Redesigning a minibinder against a HEAT repeat protein

The target, a HEAT repeat domain-containing protein from Xanthomonadales, or possibly one domain of it: MSLPTVDELVALYSQVKGGDVGQAEHRLFQQHGLEPLIPLLASAYLLIRRGSGRARILFWLPRYARVRQDVVSLALSALSDRSYIVREYACSILAYSLRPDVIPQLTSLQVHPDPKTRAAAAAAIDAISSKNHHYFVDRKHSGSTFWSVNRGDVPGRSF

The starting binder, an 82-residue miniprotein: MKDIDRIRRMFRSIIFDLLDIFEEEPNEAGADEVHKLMYLVFGPDDSDQPDEKIRKELIEIVRKLKKAGISLDDFIFSILER

In silico complex, binder last:
């Protein structure tokens, strides 16, 4: 079964109703799996006008942030997105990557005029520096909040 | 499938509708709660966290969304009417 075109993905993610996007997205992921779609999703990201559509693409990508350079590269470029929600999700991908080499770009984001974007960048730096992706969500280090992206992310649990 | 995982999947379906609302009518407090919801409801089914902890956090998110002017009633009724 052939992969969708970039234009078909742009049309999918430009739909107004999130429920319709979710159903079409589910069928697409069922047919192909998410990973083969990633290069096409990265290309579609560049063409989608609505921030919610771009955010929806980034939403799935943390699970590949440790294994795919193109996912990290997209997140780095999305740090300058005009939508604060897109910038937040870009930070989440970089936080999950645990890659110290993205810290300079996150540091540059700490002077962004939007305080939520500054906070997301700081949280991603904290997660990477601490080698603990949960700190992106558990920003006070309570030890009681977890962010499960992939199986095995929560200590002592197997899926 | 556990009931909590069905509830988490229901919330997954409405997150992006809420984000679209916030693009049109910005709501900083509401967006904060949707971000918390995102991290709570996405990930593997059969979460390691106790079901009661997840339920409590979901209830607090719903209460805070309502305080921020966002009622989930219409989304819930739409799901139930399918």
């Amino acid at each position: 079964m052939s992969l969708p075109t970039v234009d078909e993905l742009v049309a999918l993610y430009s739909q107004v109703k999130g429920g319709d996007v979710g159903q079409a997205e589910h069928r697409l992921f069922q047919q192909h799996g998410l990973e083969p779609l990633i290069p096409l999703l990265a290309s579609a990201y560049l063409l989608i006008r609505r921030g919610s559509g771009r955010a929806r693409i980034l939403f799935w990508l943390p699970r590949y942030a440790r294994v795919r350079q193109d996912v990290v590269s997209l997140a780095l470029s999305a740090l300058s997105d005009r939508s604060y929600i897109v910038r937040e999700y870009a930070c989440s991908i970089l936080a999950y990557s645990l890659r110290p080499d993205v810290i300079p770009q996150l540091t540059s984001l700490q002077v962004h005029p939007d305080p939520k974007t500054r906070a997301a960048a700081a949280a991603a730096i904290d997660a990477i520096s601490s080698k603990n992706h949960h700190y992106f969500v558990d920003r006070k280090h309570s030890g009681s909040t977890f962010w499960s992206v992939n199986r095995g992310d929560v200590p002592g649990r197997s899926f | 499938m556990k009931d909590i995982d069905r509830i988490r999947r229901m919330f997954r379906s409405i997150i992006f509708d809420l984000l679209d609302i916030f693009e049109e009518e910005p709501n900083e407090a509401g967006a904060d709660e949707v971000h918390k919801l995102m991290y709570l409801v996405f990930g593997p089914d059969d979460s390691d966290q106790p079901d009661e902890k997840i339920r409590k956090e979901l209830i607090e998110i719903v209460r805070k969304l309502k305080k921020a002017g966002i009622s989930l009633d219409d989304f819930i009724f739409s799901i139930l009417e399918r």

The site spans several target helices, which present Phe59, Ile85, Glu88 and Tyr89, and nearby loops carrying Arg50, Trp147 and Arg151. The binder meets it mainly with its first two helices and the loop after them. All structures and binding effects described here are computational predictions, not measurements. Each round mutates the parent sequence, the best design so far. Residues belong to the binder unless identified as the target's.

1. What happens when helix 2 takes Y39V and F42W? The design ranks far worse. In the parent, Tyr39 hydrogen-bonds to target Glu88 and nestles against target Phe136, Val137 and Trp147, while Phe42 rests on target Phe59 and Trp60. Valine lacks tyrosine's reach and hydroxyl, and tryptophan adds bulk, but the variant cannot be placed reliably, so neither mutation can be singled out.

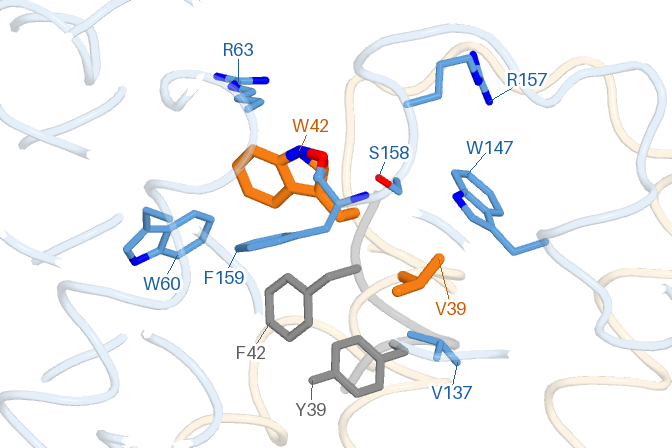
Y39V and F42W near target Trp60, Val137 and Trp147, with old side chains gray, new ones orange and target residues blue. Only one of the repeated predictions is pictured each time, with dashes for its possible hydrogen bonds; the discussion ignores those that don't recur across predictions.

2. How does D20G fare alongside Y39K? Predicted affinity falls sharply. Asp20, in helix 1, has a salt bridge to target Arg50 and a hydrogen bond to target Ser52, which glycine cannot supply from a side chain. Lysine at 39 might seem to suit target Glu88, but it gives up the aromatic ring. No dependable model of the complex emerges, and the starting sequence remains the parent.

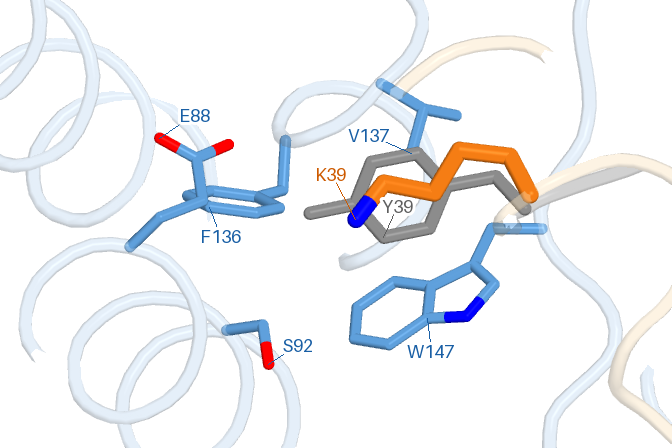
Y39K with target Glu88, Phe136, Val137 and Trp147.

3. What do L19Y, M38F and F42Q do together? Predicted binding is stronger, and all three are carried forward. Tyr19 keeps leucine's contact with target Ile85 and Tyr89 and adds a hydrogen bond to the latter. Phe38, like methionine, lies against target Phe59 and Tyr89. Gln42 still touches target Phe59 but now hydrogen-bonds to its backbone and to target Trp147. Satisfying polar groups within this aromatic patch plausibly helps, though the credit cannot be divided.

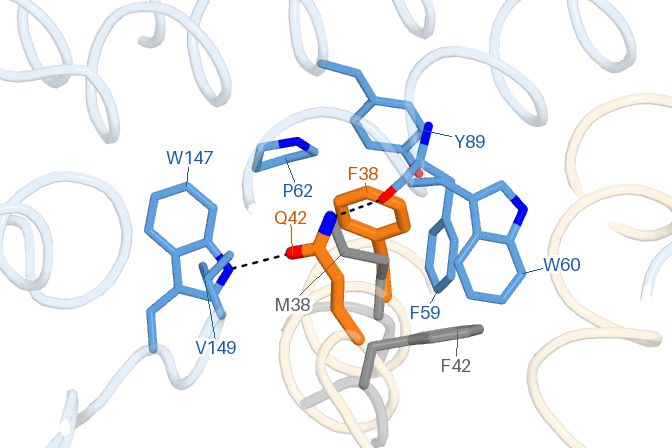
F42Q and M38F among target Phe59, Trp60, Tyr89 and Trp147.

4. Does Y19K with the loop mutation G43A change the ranking? It ranks worse, and the parent stays. Lys19 retains tyrosine's partners, and Ala43 gains a backbone hydrogen bond with target Ser148, but Asp32 loses its salt bridge to target Lys116. A flexible, charged chain may suit target Ile85 and Tyr89 less well than a ring, or alanine may constrain the loop.

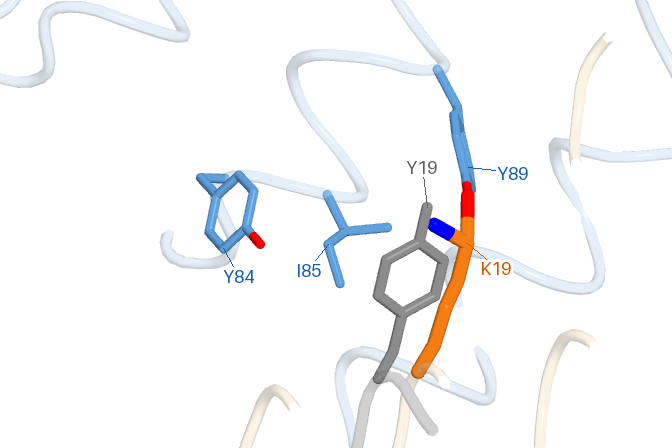
Y19K beside target Tyr84, Ile85 and Tyr89.

5. What follows from Q42F and D46W? The predicted effect is strongly negative. Phenylalanine, the original residue at 42, cannot form glutamine's side-chain hydrogen bonds, and tryptophan cannot replace the salt bridge from loop residue Asp46 to target Arg151. Either loss could matter, but the variant's position on the target is too uncertain to tell.

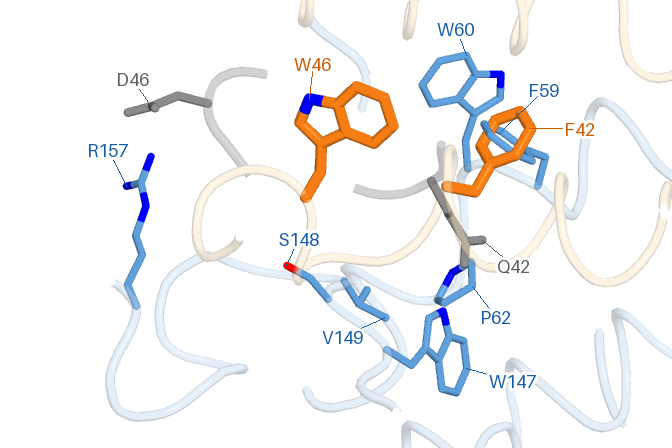
Q42F and D46W, laid onto the parent's pose, near target Phe59, Trp147 and Arg157.

6. How about Q42Y, paired with Q49P in the loop? Predicted binding is reduced. Tyr42 spreads across target Phe59, Trp60, Pro62, Trp147 and Val149 and makes backbone hydrogen bonds, yet loses the one to target Trp147. Pro49 settles against target Phe146, which glutamine only grazes. Broader contact is not automatically better: the ring may fit less well than glutamine, or proline may stiffen the loop unhelpfully.

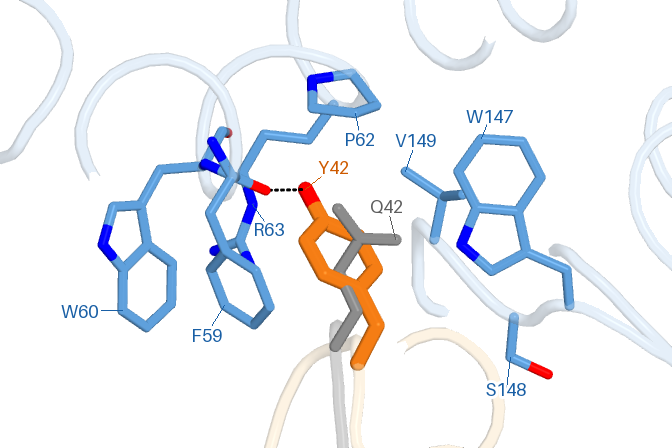
Q42Y with target Phe59, Trp60, Pro62 and Trp147.

7. What if D20A accompanies Y39K? This pair ranks far worse. Ala20 gives up the bonds to target Arg50 and Ser52. Lys39 keeps contact only with target Val137 and forms no salt bridge with target Glu88. Every replacement of Tyr39 so far comes with a steep drop, suggesting that its ring and hydroxyl matter, although it never changes alone.

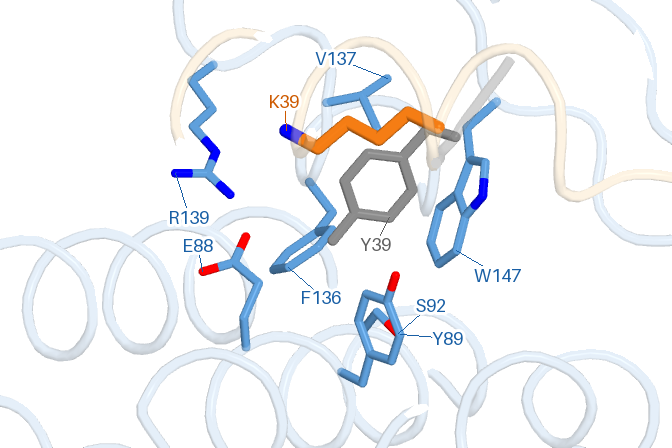
Y39K near target Glu88, Val137 and Trp147.

8. Where do P44E and R82F lead? Predicted affinity falls. Loop residue 44 trades proline's contact with target Arg151 for a salt bridge to target Arg63. At the binder's C-terminus, Arg82 pairs with the target's Asp20, whereas phenylalanine finds no lasting partner. Asp32 also loses its link to target Lys116, so the new charge pair apparently fails to offset the losses.

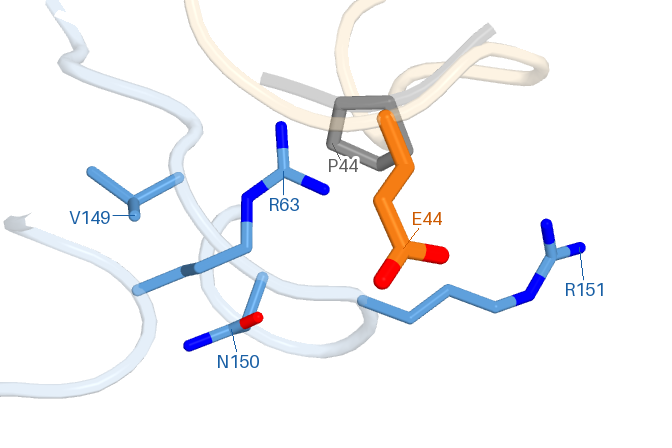
P44E beside target Arg63, Asn150 and Arg151.

9. What is the effect of F38L and D48E? Predicted binding is essentially unchanged, and the parent is kept. Leu38 covers target Phe59 and Tyr89 as phenylalanine does. The longer Glu48 reaches more of the target loop, including Ser148 and Asp153, while Asp46 loses a backbone hydrogen bond to target Arg151. These exchanges may simply balance.

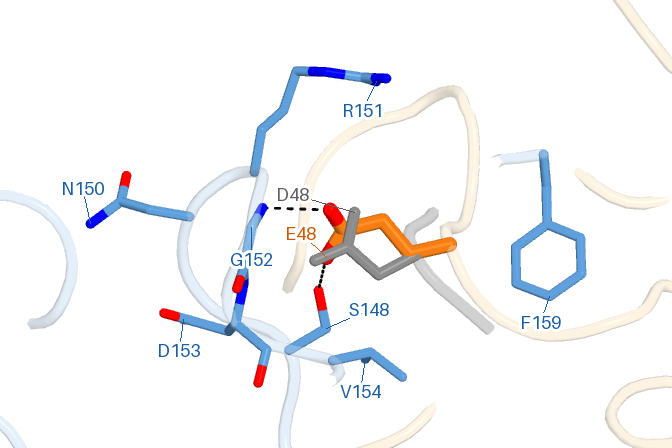
D48E along the target loop containing Ser148, Arg151, Asp153 and Val154.

10. How does helix 1 respond to D17E and D20A? The design ranks better and becomes the parent. Glu17 preserves the hydrogen bond to the backbone of target Gly18. Ala20 only skims target Arg50 and Ser52, but Glu23 now pairs with that arginine and Tyr19 meets that serine. Shrinking position 20 may make room for its neighbors. Since D20A is tolerated here, Y39K looks the likelier cause of the drop in round 7.

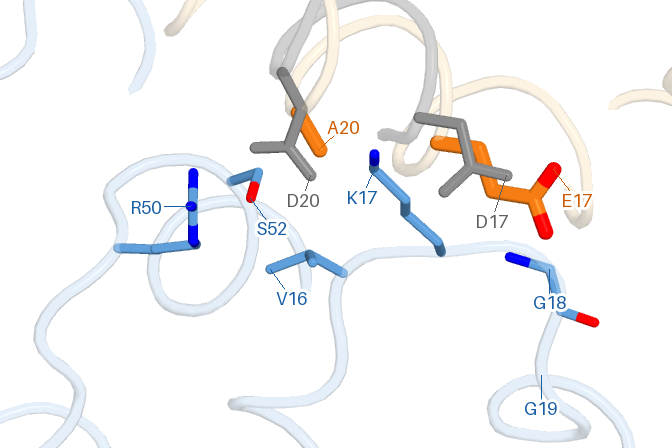
D17E and D20A near target Gly18, Arg50 and Ser52.

11. What comes of Y19H with P50N? Predicted binding is weaker. His19 holds on to target Ile85 and Tyr89 but no longer reaches target Ser52, and both His35 and Tyr39 lose interactions with target Tyr89. The smaller ring may support this cluster less well. Loop position 50 has no stable target contact in either form, though removing proline could alter the loop's shape.

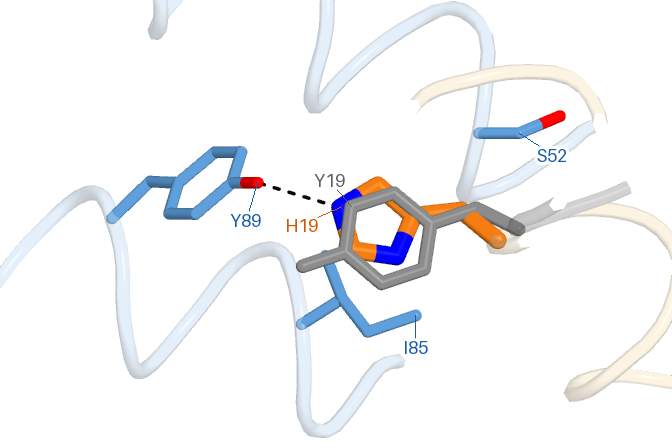
Y19H with target Ser52, Ile85 and Tyr89.

12. And R9A together with F38I? Predicted affinity drops steeply. Arg9, in helix 1, only brushes target His26, and alanine has no steady partner. Ile38 still touches target Phe59 and Tyr89, but Tyr19 loses its hold on that tyrosine. Because leucine is tolerated at 38, isoleucine's branching next to the helix backbone may be the trouble, though R9A cannot be excluded.

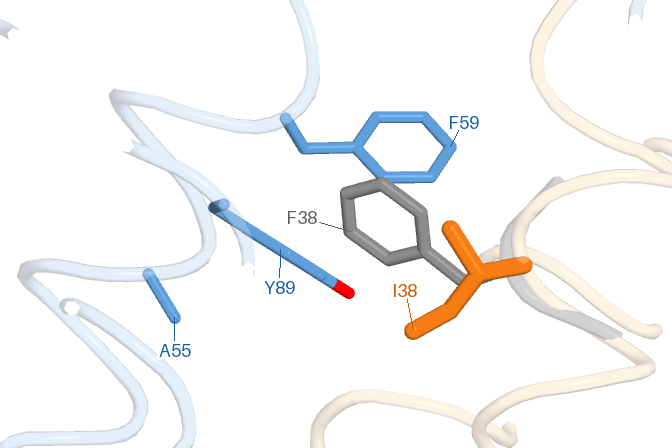
F38I beside target Ala55, Phe59 and Tyr89.

13. What do R12Q and E23D bring to helix 1? The predicted effect is negative. Gln12 stays against target Phe59 and removes a positive charge near target Arg63, which should be welcome. Asp23, however, loses glutamate's salt bridge to target Arg50 and its hydrogen bonds to the backbone of target Gly51 and Ser52. The charge is the same, so the shorter reach is the likely problem.

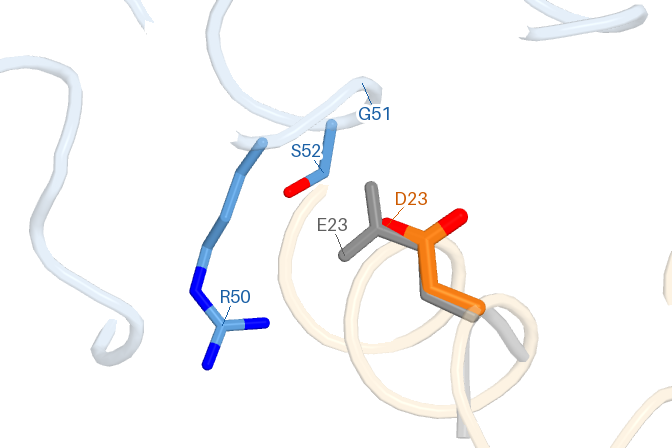
E23D with target Arg50, Gly51 and Ser52.

14. How do E17D and Q49M compare with the parent? The variant ranks worse. Asp17 still hydrogen-bonds to target Gly18, but Tyr19 slips away from target Ser52. Met49 only grazes target Val154, where glutamine sits closely. The result fits a preference for glutamate at 17, but these small contact changes do not clearly explain it.

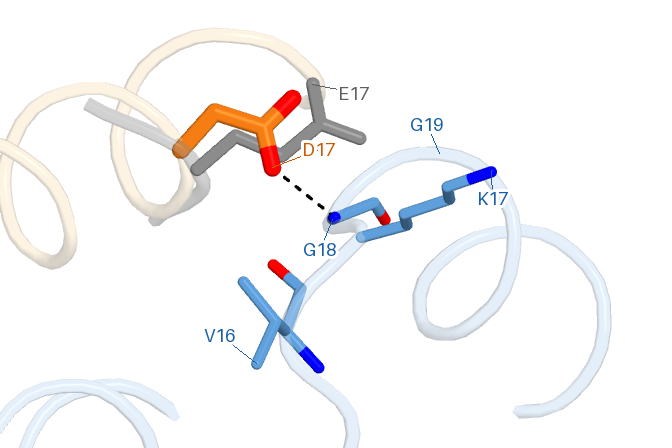
E17D near target Lys17, Gly18 and Gly19.

15. What happens with F38A and Q49F? Predicted binding stays about level, so the parent is retained. Even alanine at 38 touches target Phe59 and Tyr89, while Phe49 shifts from target Val154 to target Phe146 and Ser148. Either position 38 needs little bulk, or the new ring in the loop compensates for the one removed.

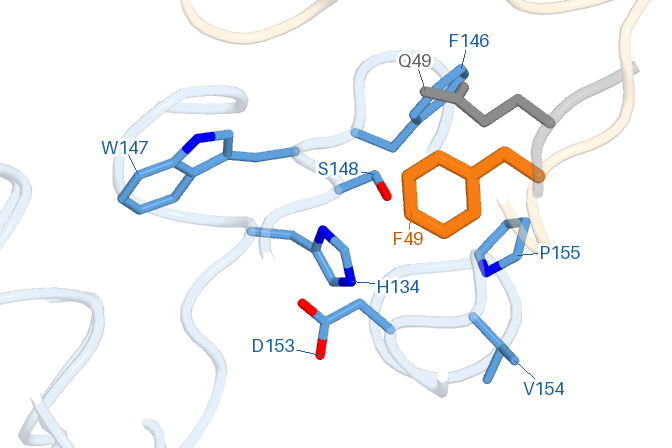
Q49F among target Phe146, Ser148 and Val154.

16. What do M10E and S13N do in helix 1? Predicted binding is improved, and both mutations join the parent. Serine at 13 has no steady partner, whereas asparagine lies against target Gly18 and Gly19 and hydrogen-bonds to target Arg56. Glycines leave room for a small amide to approach, making S13N the more apparent explanation. Position 10 has no lasting target contact before or after, though an indirect benefit is possible.

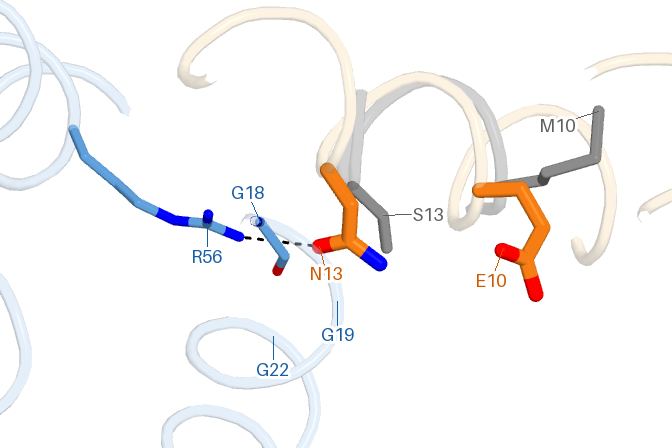
S13N and M10E, with target Gly18, Gly19, Gly22 and Arg56.

17. What results from N13Q, E23R and E28D? Predicted binding is much weaker. Gln13 loses the hydrogen bond to target Arg56. Arg23 brings a like charge toward target Arg50 and forfeits glutamate's bonds there. Asp28, in helix 2, still touches target Lys116 but without the salt bridge. Each mutation disrupts a polar pairing, and any of them could contribute.

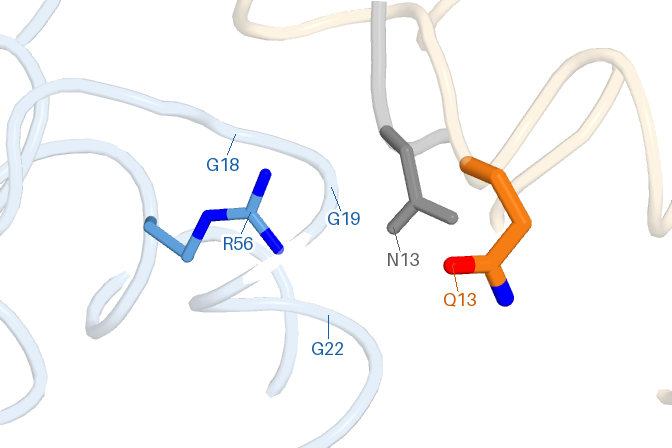
N13Q near target Gly18, Gly22 and Arg56.

The best design overall comes from round 16 and carries M10E, S13N, D17E, L19Y, D20A, M38F and F42Q. It ranks far better than the start, with a confidently predicted interface.

Its sequence is: MKDIDRIRREFRNIIFELYAIFEEEPNEAGADEVHKLFYLVQGPDDSDQPDEKIRKELIEIVRKLKKAGISLDDFIFSILER

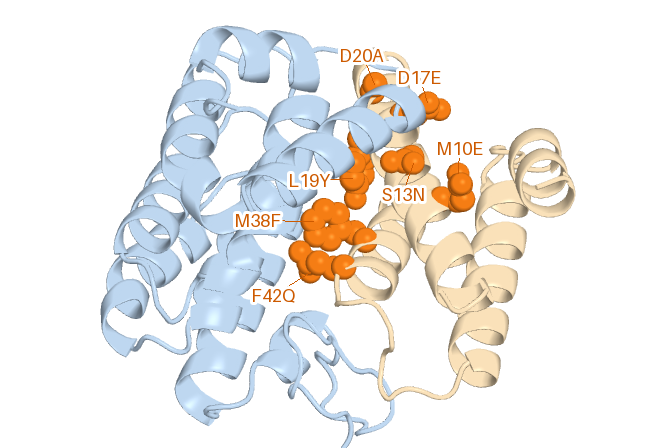
The final complex, with the target pale blue, the binder pale orange and side chains that differ from the start shown as orange spheres.

The predictions favor a binder that covers the target's aromatic patch while satisfying its polar groups. Tyr39 bridges target Glu88 and the hydrophobic surface around target Trp147, Tyr19 engages target Tyr89, and Gln42 hydrogen-bonds to target Phe59 and Trp147. Phe16, never varied, also covers target Phe59. Position 38 accepts several nonpolar side chains, though isoleucine is suspect.

Around this core, the predictions favor side chains of matching length and charge: asparagine at 13 for target Arg56, glutamate at 17 for the backbone of target Gly18, alanine at 20 beside a glutamate at 23 that reaches target Arg50, and acids at 28 and 32 for target Lys116. They argue against replacing Tyr39, putting a ring at 42, using lysine or histidine at 19, and shortening the glutamates or reversing the charge at 23. Because mutations always come in groups here, each of these preferences remains an inference.